# Shaping a minibinder for a DUF2384 protein

The target is a DUF2384 domain-containing protein from Burkholderiaceae.

Target sequence: MQTIEFKPSGSVAPRNRYLDSLSDVLNADIRSGADLVALAVERLPADTMERLLHAGLVWDEISFIIPRRTLSHRRERGESLTVDESDKAIRLARILAQAISTFGEADRALAWLRAGQQRFAGKSPLELAGTEQGARLVEEELLQIDEGYFA

Starting binder sequence: DDEEAFRRLQERVREVGRRYGDPALDFAFYRQLRRSAETVTIEEAEAFFDRFVERYRAYRRRRQ

All structures and effects on binding described here are computed predictions, not laboratory measurements.

## Helix 2 and its flanking loops

Design 1 takes the starting binder as its template, the best design so far, and makes two loop mutations, D22N and A37Y. Binder Asp22 forms a salt bridge with target Arg119 and lies near target Glu141, while Ala37 grazes target Phe6. The result is a predicted loss of binding. The variant cannot be placed reliably on the target. Neutralizing Asp22 may cost a useful charge pair, but the bulky tyrosine could also be responsible.

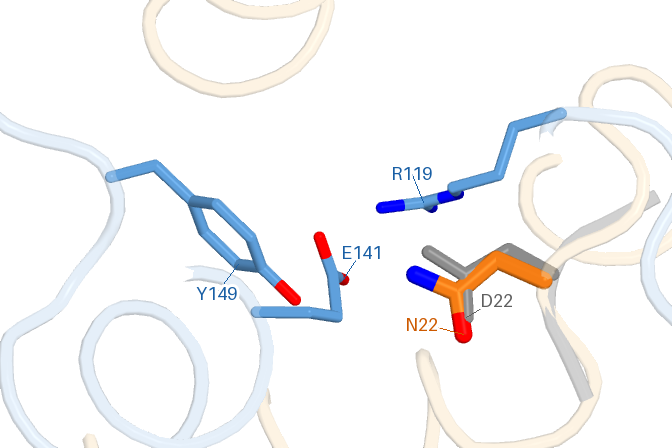
D22N laid onto the template's pose near target Arg119, Glu141 and Tyr149, with the old side chain gray, the new one orange and target residues blue. Each close-up shows one of several predicted models, with close polar atoms joined by dashes; the text goes by what most predictions agree on, which may be fewer bonds.

Design 2 makes A28D in helix 2, where the alanine rests against target Ile145 and Tyr149. Computed binding goes down, and no dependable binding geometry emerges. A carboxylate probably pays too much to shed its water beside these largely nonpolar side chains.

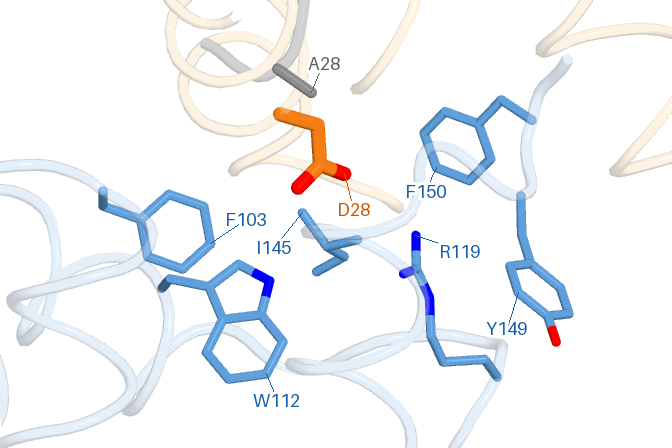
A28D among target residues including Phe103, Ile145 and Tyr149.

Design 3 combines Y30F and R31K in helix 2. Tyr30 lies against target Phe6, while Arg31 hydrogen-bonds to the backbone of target Thr102 and forms a salt bridge with target Asp146. This design is predicted to bind far more tightly and becomes the template. Phe30 only brushes target Phe6, but Lys31 keeps both polar interactions and also packs against Asp146. Nearby, binder Gln32 shifts its hydrogen bond from the backbone of target Ile145 to that of Asp146, and binder Asp22 and Arg55 gain contacts with target Tyr149. The shorter lysine may let the helix seat better, although neither mutation is tested alone.

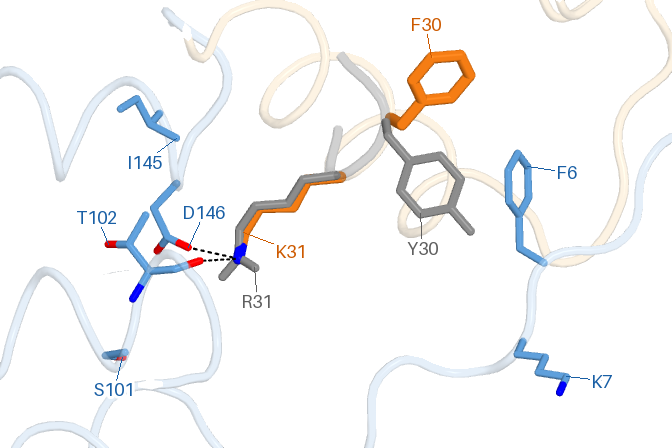
Y30F and R31K with target residues including Phe6, Thr102 and Asp146.

Design 4 pairs D2E in helix 1 with F27S in helix 2. Asp2 touches and hydrogen-bonds to target Gln2, and Phe27 nestles against target Phe103, Arg108 and Ile145. Predicted binding is much weaker, and the binder's position becomes uncertain. Trading a large nonpolar ring for a small polar group seems a likelier cause than lengthening an acid, but this design cannot separate the two.

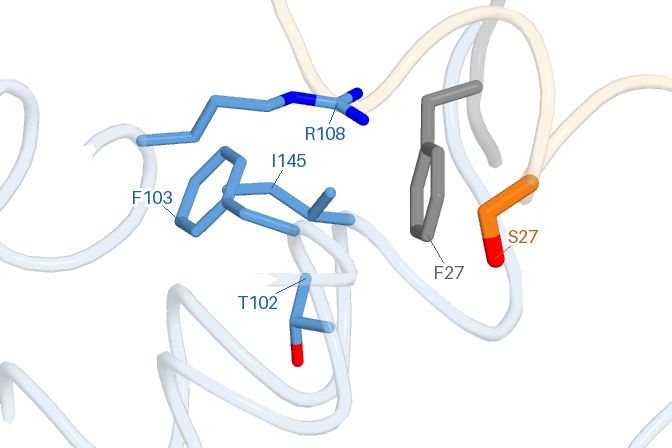
F27S beside target Thr102, Phe103, Arg108 and Ile145.

Design 5 makes F27Q alone, replacing the same ring against target Phe103, Arg108 and Ile145. A large predicted loss follows, again without a reliable model of the complex. Changing this position is therefore enough to do the damage, presumably because a flexible polar amide cannot reproduce aromatic packing.

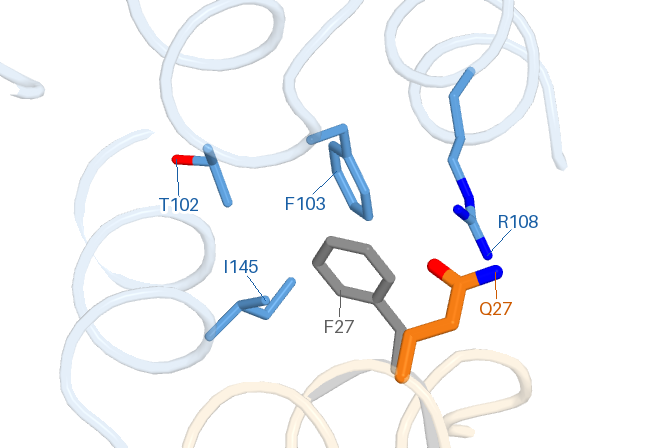
F27Q laid onto the template's pose, with target Thr102, Phe103, Arg108 and Ile145.

## The rim and the face of helix 2

Design 6 introduces R19E in helix 1 and R63Q in helix 3. Arg19 has no consistent target contact, whereas Arg63 forms a salt bridge with target Glu140. Computed binding goes up, and both mutations enter the template. Glu19 finds no steady partner, Gln63 just reaches target Glu141, and binder Asp22 loses its hydrogen bond to target Tyr149. These contacts do not explain the gain.

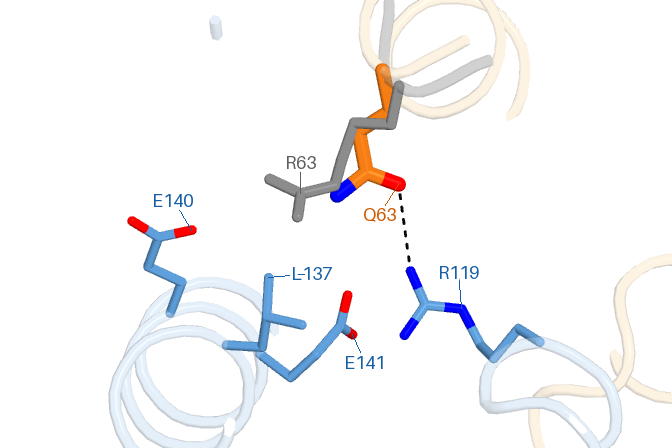
R63Q near target Arg119, Leu137, Glu140 and Glu141.

Design 7 makes L25F in helix 2, where the leucine leans on target Tyr149. Predicted binding is stronger, and Phe25 is carried forward. The new ring has no lasting contact with the target. However, binder Pro23 now meets target Ala115, Ala24 meets target Ile145, and Asp2 bonds to the backbone of target Gln2, while Lys31 loses its bond to target Thr102. The benefit may be indirect, arising from an adjustment in how helix 2 sits.

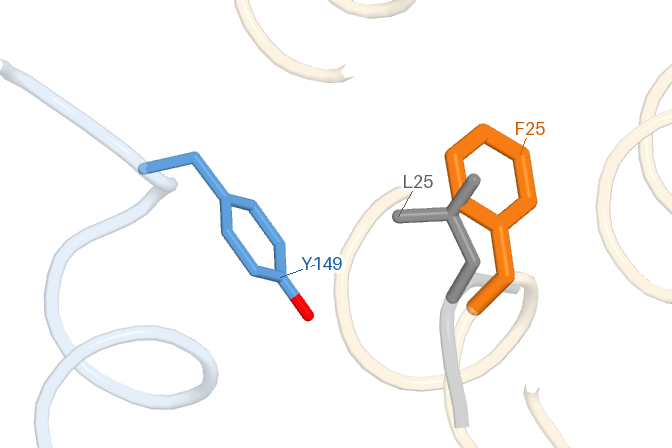
L25F and target Tyr149.

Design 8 combines E3Y in helix 1 with F27V. Glu3 grazes target Gln2, and Phe27 now contacts target Thr102, Phe103, Arg108 and Ile145. The design is predicted to bind far more weakly. Tyr3 makes no steady contact, and Val27 reaches only Phe103. Since valine is also nonpolar, position 27 appears to need size as well as hydrophobicity, though Tyr3 may contribute to the loss.

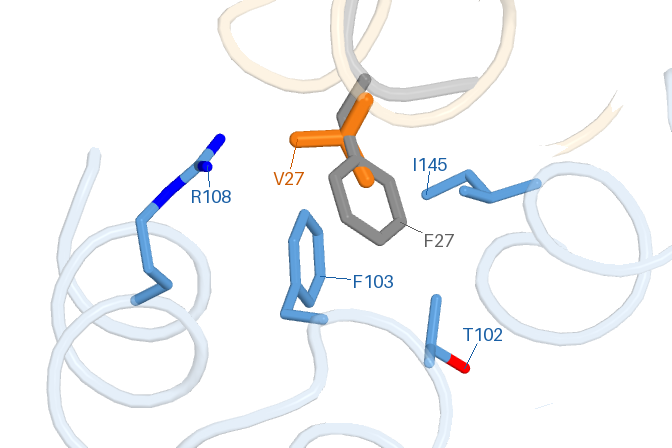
F27V with target Thr102, Phe103, Arg108 and Ile145.

Design 9 makes E3S and R35Q. Glu3 has only its light contact with target Gln2, while Arg35 in helix 2 hydrogen-bonds to the backbone of target Asp146. Computed binding is essentially unchanged, and the template stays. Neither new residue engages the target consistently, which suggests that both old contacts are dispensable.

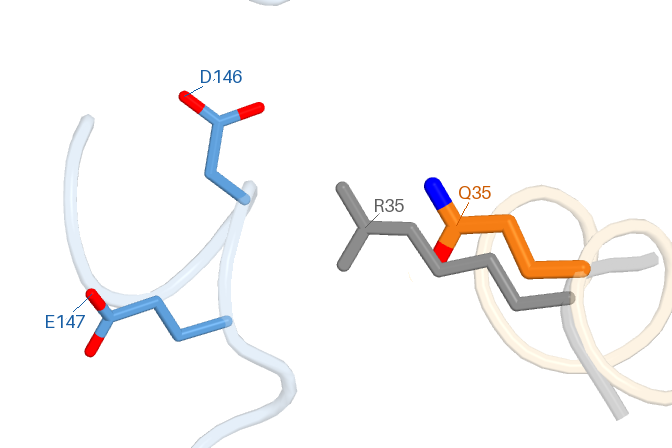
R35Q near target Asp146 and Glu147.

## Around the target's terminal segments

Design 10 makes Q32V in helix 2. The glutamine hydrogen-bonds to the backbone of target Asp146 and lies against target Gly148. Computed binding falls sharply. Val32 only skims target Glu147 and Gly148, and binder Arg60 loses a salt bridge with target Glu141. Valine's short, branched side chain cannot supply the hydrogen bond and is less suited to a helix, either of which could matter.

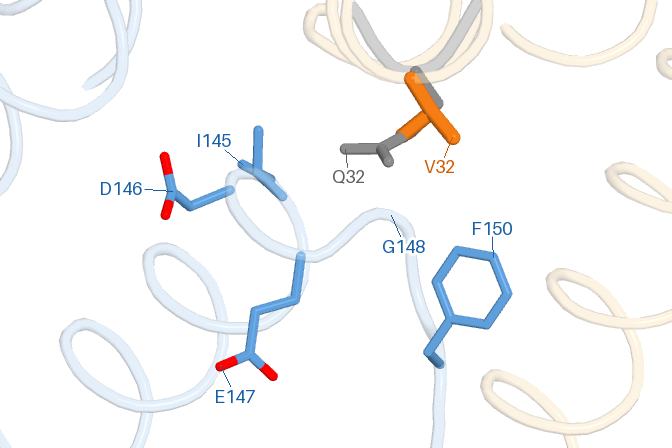
Q32V beside target residues including Asp146, Glu147 and Gly148.

Design 11 changes helix 3 with R55L and R62Y. Arg55 hydrogen-bonds to the backbone of target Gly148 and lies along target Tyr149 and Phe150, while Arg62 touches target Ala151. The predicted loss is large, with no trustworthy placement of the binder. Leucine lacks arginine's reach and hydrogen-bond donors, so it plausibly loosens the hold on the target's C-terminal tail, but the share due to Tyr62 is unknown.

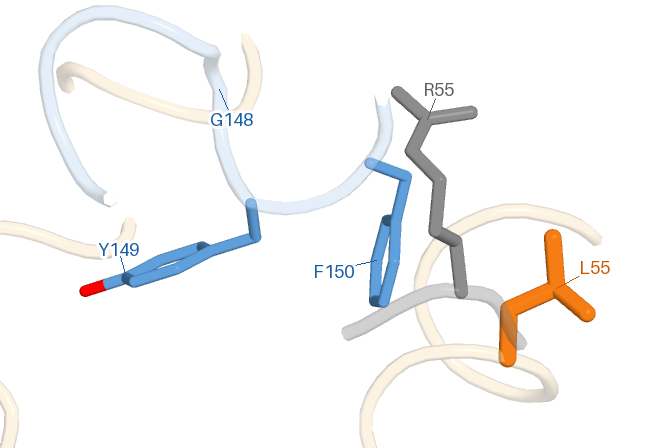
R55L with target Gly148, Tyr149 and Phe150.

Design 12 pairs E3A with D22K. Glu3 brushes target Gln2, and the loop residue Asp22 sits near the like charge of target Glu141. Predicted binding is far weaker, and the arrangement of the complex is unresolved. Lysine might relieve repulsion from Glu141, but it would also bring a positive charge toward target Arg119. Together with design 1, this hints that aspartate suits the site, although both designs carry a second mutation.

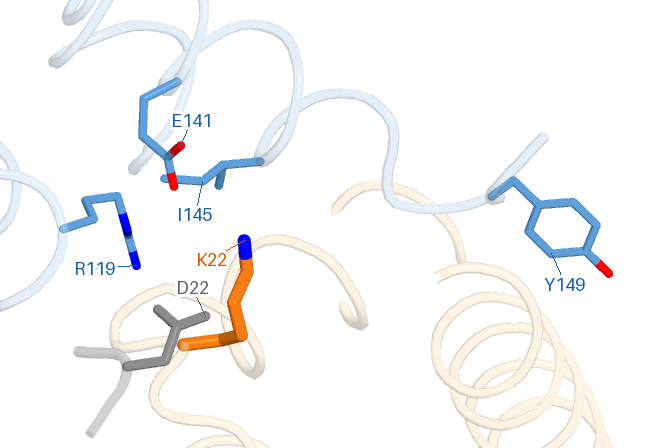
D22K among target Arg119, Glu141, Ile145 and Tyr149.

Design 13 makes V40L in the loop before helix 3. Val40 forms a backbone-to-backbone hydrogen bond with target Ile4 and also packs against it. The design is predicted to bind more weakly. Leu40 retains the hydrogen bond but loses the packing, and new hydrogen bonds elsewhere do not compensate. Valine's branching close to the backbone probably fits this strand-like pairing better.

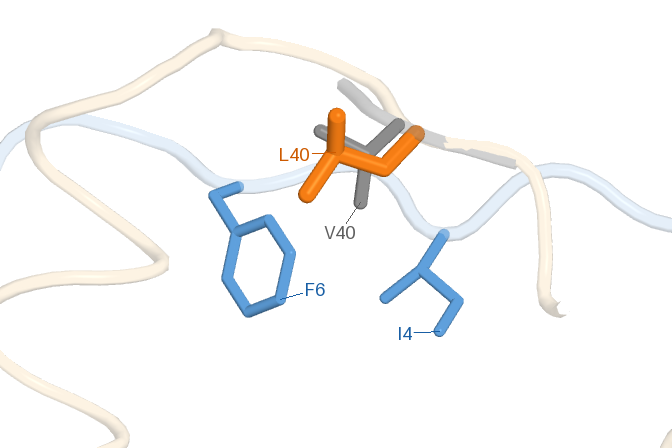
V40L beside target Ile4 and Phe6.

Design 14 makes Q32R, replacing the glutamine that bonds to the backbone of target Asp146 and touches target Gly148. Computed binding goes down. Arg32 lies against target Glu147 and Gly148 but lacks the hydrogen bond. The loss is smaller than with valine, suggesting that a long side chain preserves useful packing while glutamine adds a well-placed polar group.

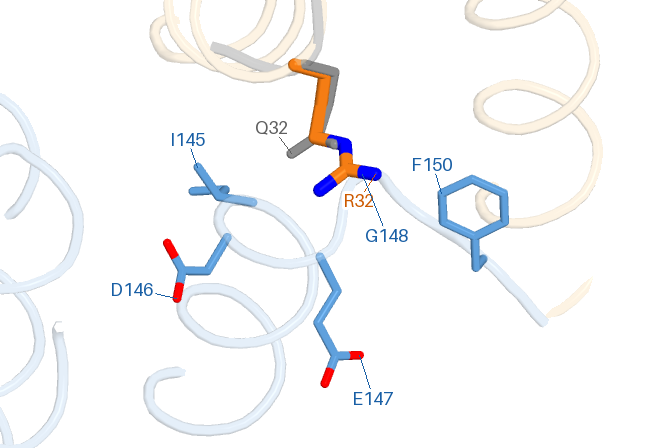
Q32R with target residues including Asp146, Glu147 and Gly148.

Design 15 combines E19K in helix 1 with Y56V in helix 3. Glu19 is at most in glancing contact with target Gln118, and Tyr56 rests on target Tyr149. The outcome is a large predicted loss. Both new residues keep those contacts, but binder Ala28 parts from target Tyr149 and binder Phe52 from target Gly148. The smaller valine may weaken packing around the target's tail, while the charge reversal may undo some of the benefit seen in design 6.

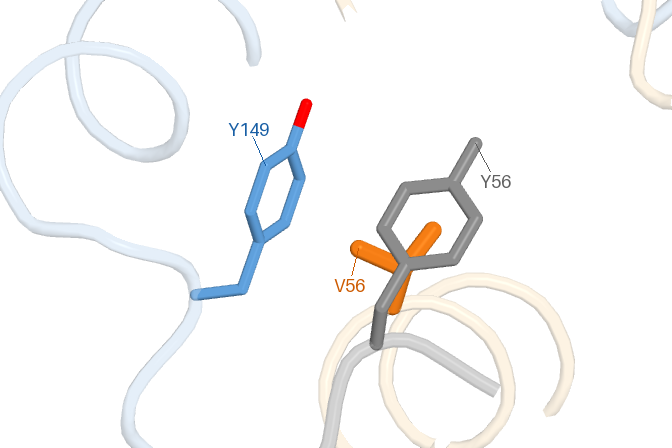
Y56V and target Tyr149.

## Inner and outer faces of the helices

Design 16 makes R14A in helix 1 and D26A in helix 2, neither of which replaces a steady target contact. Predicted binding stays about level, so the template is kept. The alanines likewise remain clear of the target, suggesting that these side chains matter little to recognition.

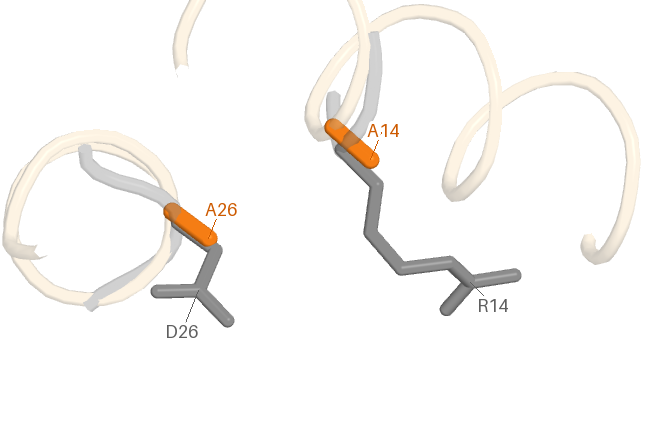
R14A and D26A, with no target residue close enough to draw.

Design 17 pairs A24K in helix 2 with E43D in helix 3. Ala24 is tucked against target Phe103 and Ile145, while Glu43 grazes target Met1. Computed binding drops steeply, leaving no well-defined complex. A long, charged lysine probably cannot fit the nonpolar space occupied by a methyl group, though E43D is not ruled out.

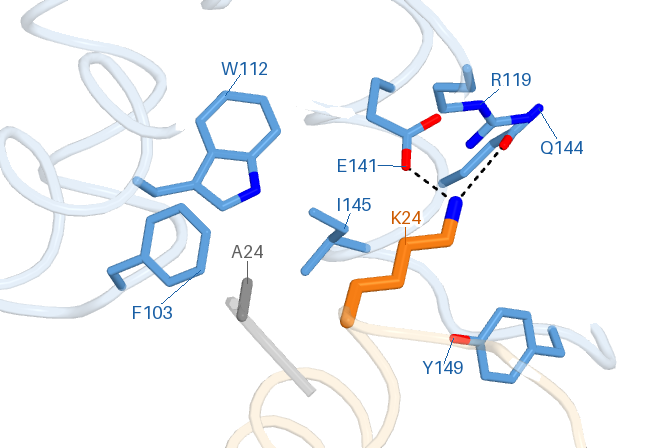
A24K among target residues including Phe103, Trp112 and Ile145.

Design 18 makes E54R at a helix 3 position with no regular target partner. There is no appreciable predicted change, and the mutation is not retained. Arg54 also finds no partner. Binder Arg35 gains a salt bridge with target Asp146, showing that an added contact need not strengthen predicted binding.

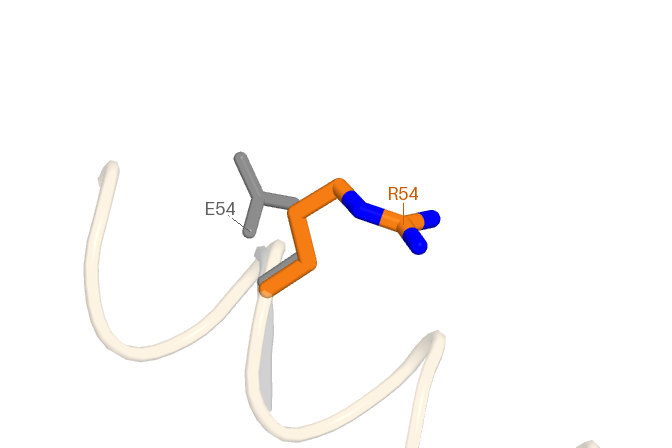
E54R, with no target residue near enough to show.

Design 19 combines F27E and R62F. Phe27 sits against target Thr102, Phe103, Arg108 and Ile145, and Arg62 touches target Ala151. The design is predicted to bind much more weakly and has no reliable orientation on the target. Although glutamate could in principle pair with Arg108, the result fits the apparent need for a large nonpolar group at position 27. The effect of Phe62 cannot be separated.

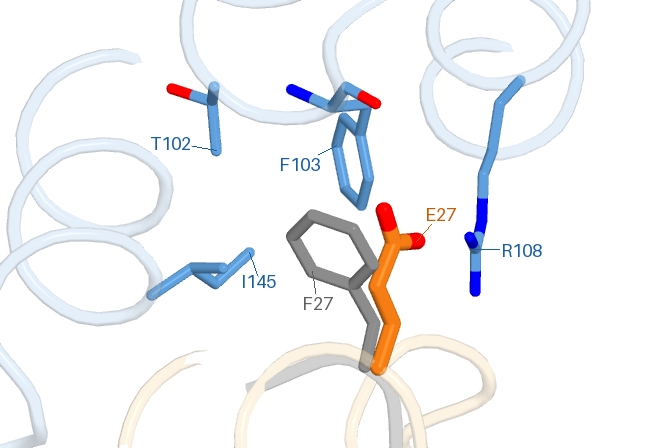
F27E laid onto the template's pose beside target Thr102, Phe103, Arg108 and Ile145.

## The interface as a whole

The best design overall is design 7, which carries R19E, L25F, Y30F, R31K and R63Q. Its interface is modelled with confidence, and it is predicted to bind far more tightly than the starting binder.

Final binder sequence: DDEEAFRRLQERVREVGREYGDPAFDFAFFKQLRRSAETVTIEEAEAFFDRFVERYRAYRRRQQ

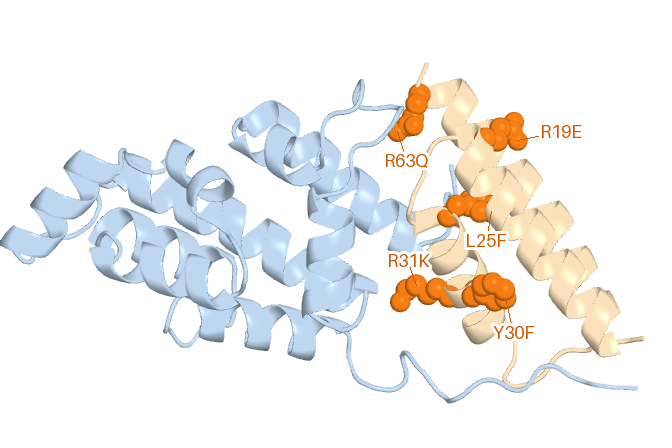
The final complex, with the target pale blue, the binder pale orange and side chains that differ from the start as orange spheres.

The predictions favor a nonpolar face on binder helix 2, with a large aromatic ring at position 27 and small alanines at 24 and 28 covering the target's Phe103 and Ile145 patch. Beside it they favor Gln32, which bonds to the backbone of target Asp146, and Lys31, which pairs with that residue's charge. Lys31 is supported only together with Phe30, as Glu19 is with Gln63, while Phe25 helps on its own, apparently indirectly.

At the target's N-terminus, the preferred arrangement is backbone pairing with a compact, branched valine at binder position 40. At its C-terminal tail, paired mutations point more tentatively to a long hydrogen-bond donor at binder position 55 and an aromatic residue at 56. Similar evidence supports aspartate at 22, whereas positions 3, 14, 26, 35 and 54 tolerate at least some change.

For stronger predicted binding, the changes to avoid are shrinking the ring at binder position 27, putting polar or charged groups into the nonpolar face, and removing the side chains at 32 and 55 that hydrogen-bond to the target's C-terminal backbone.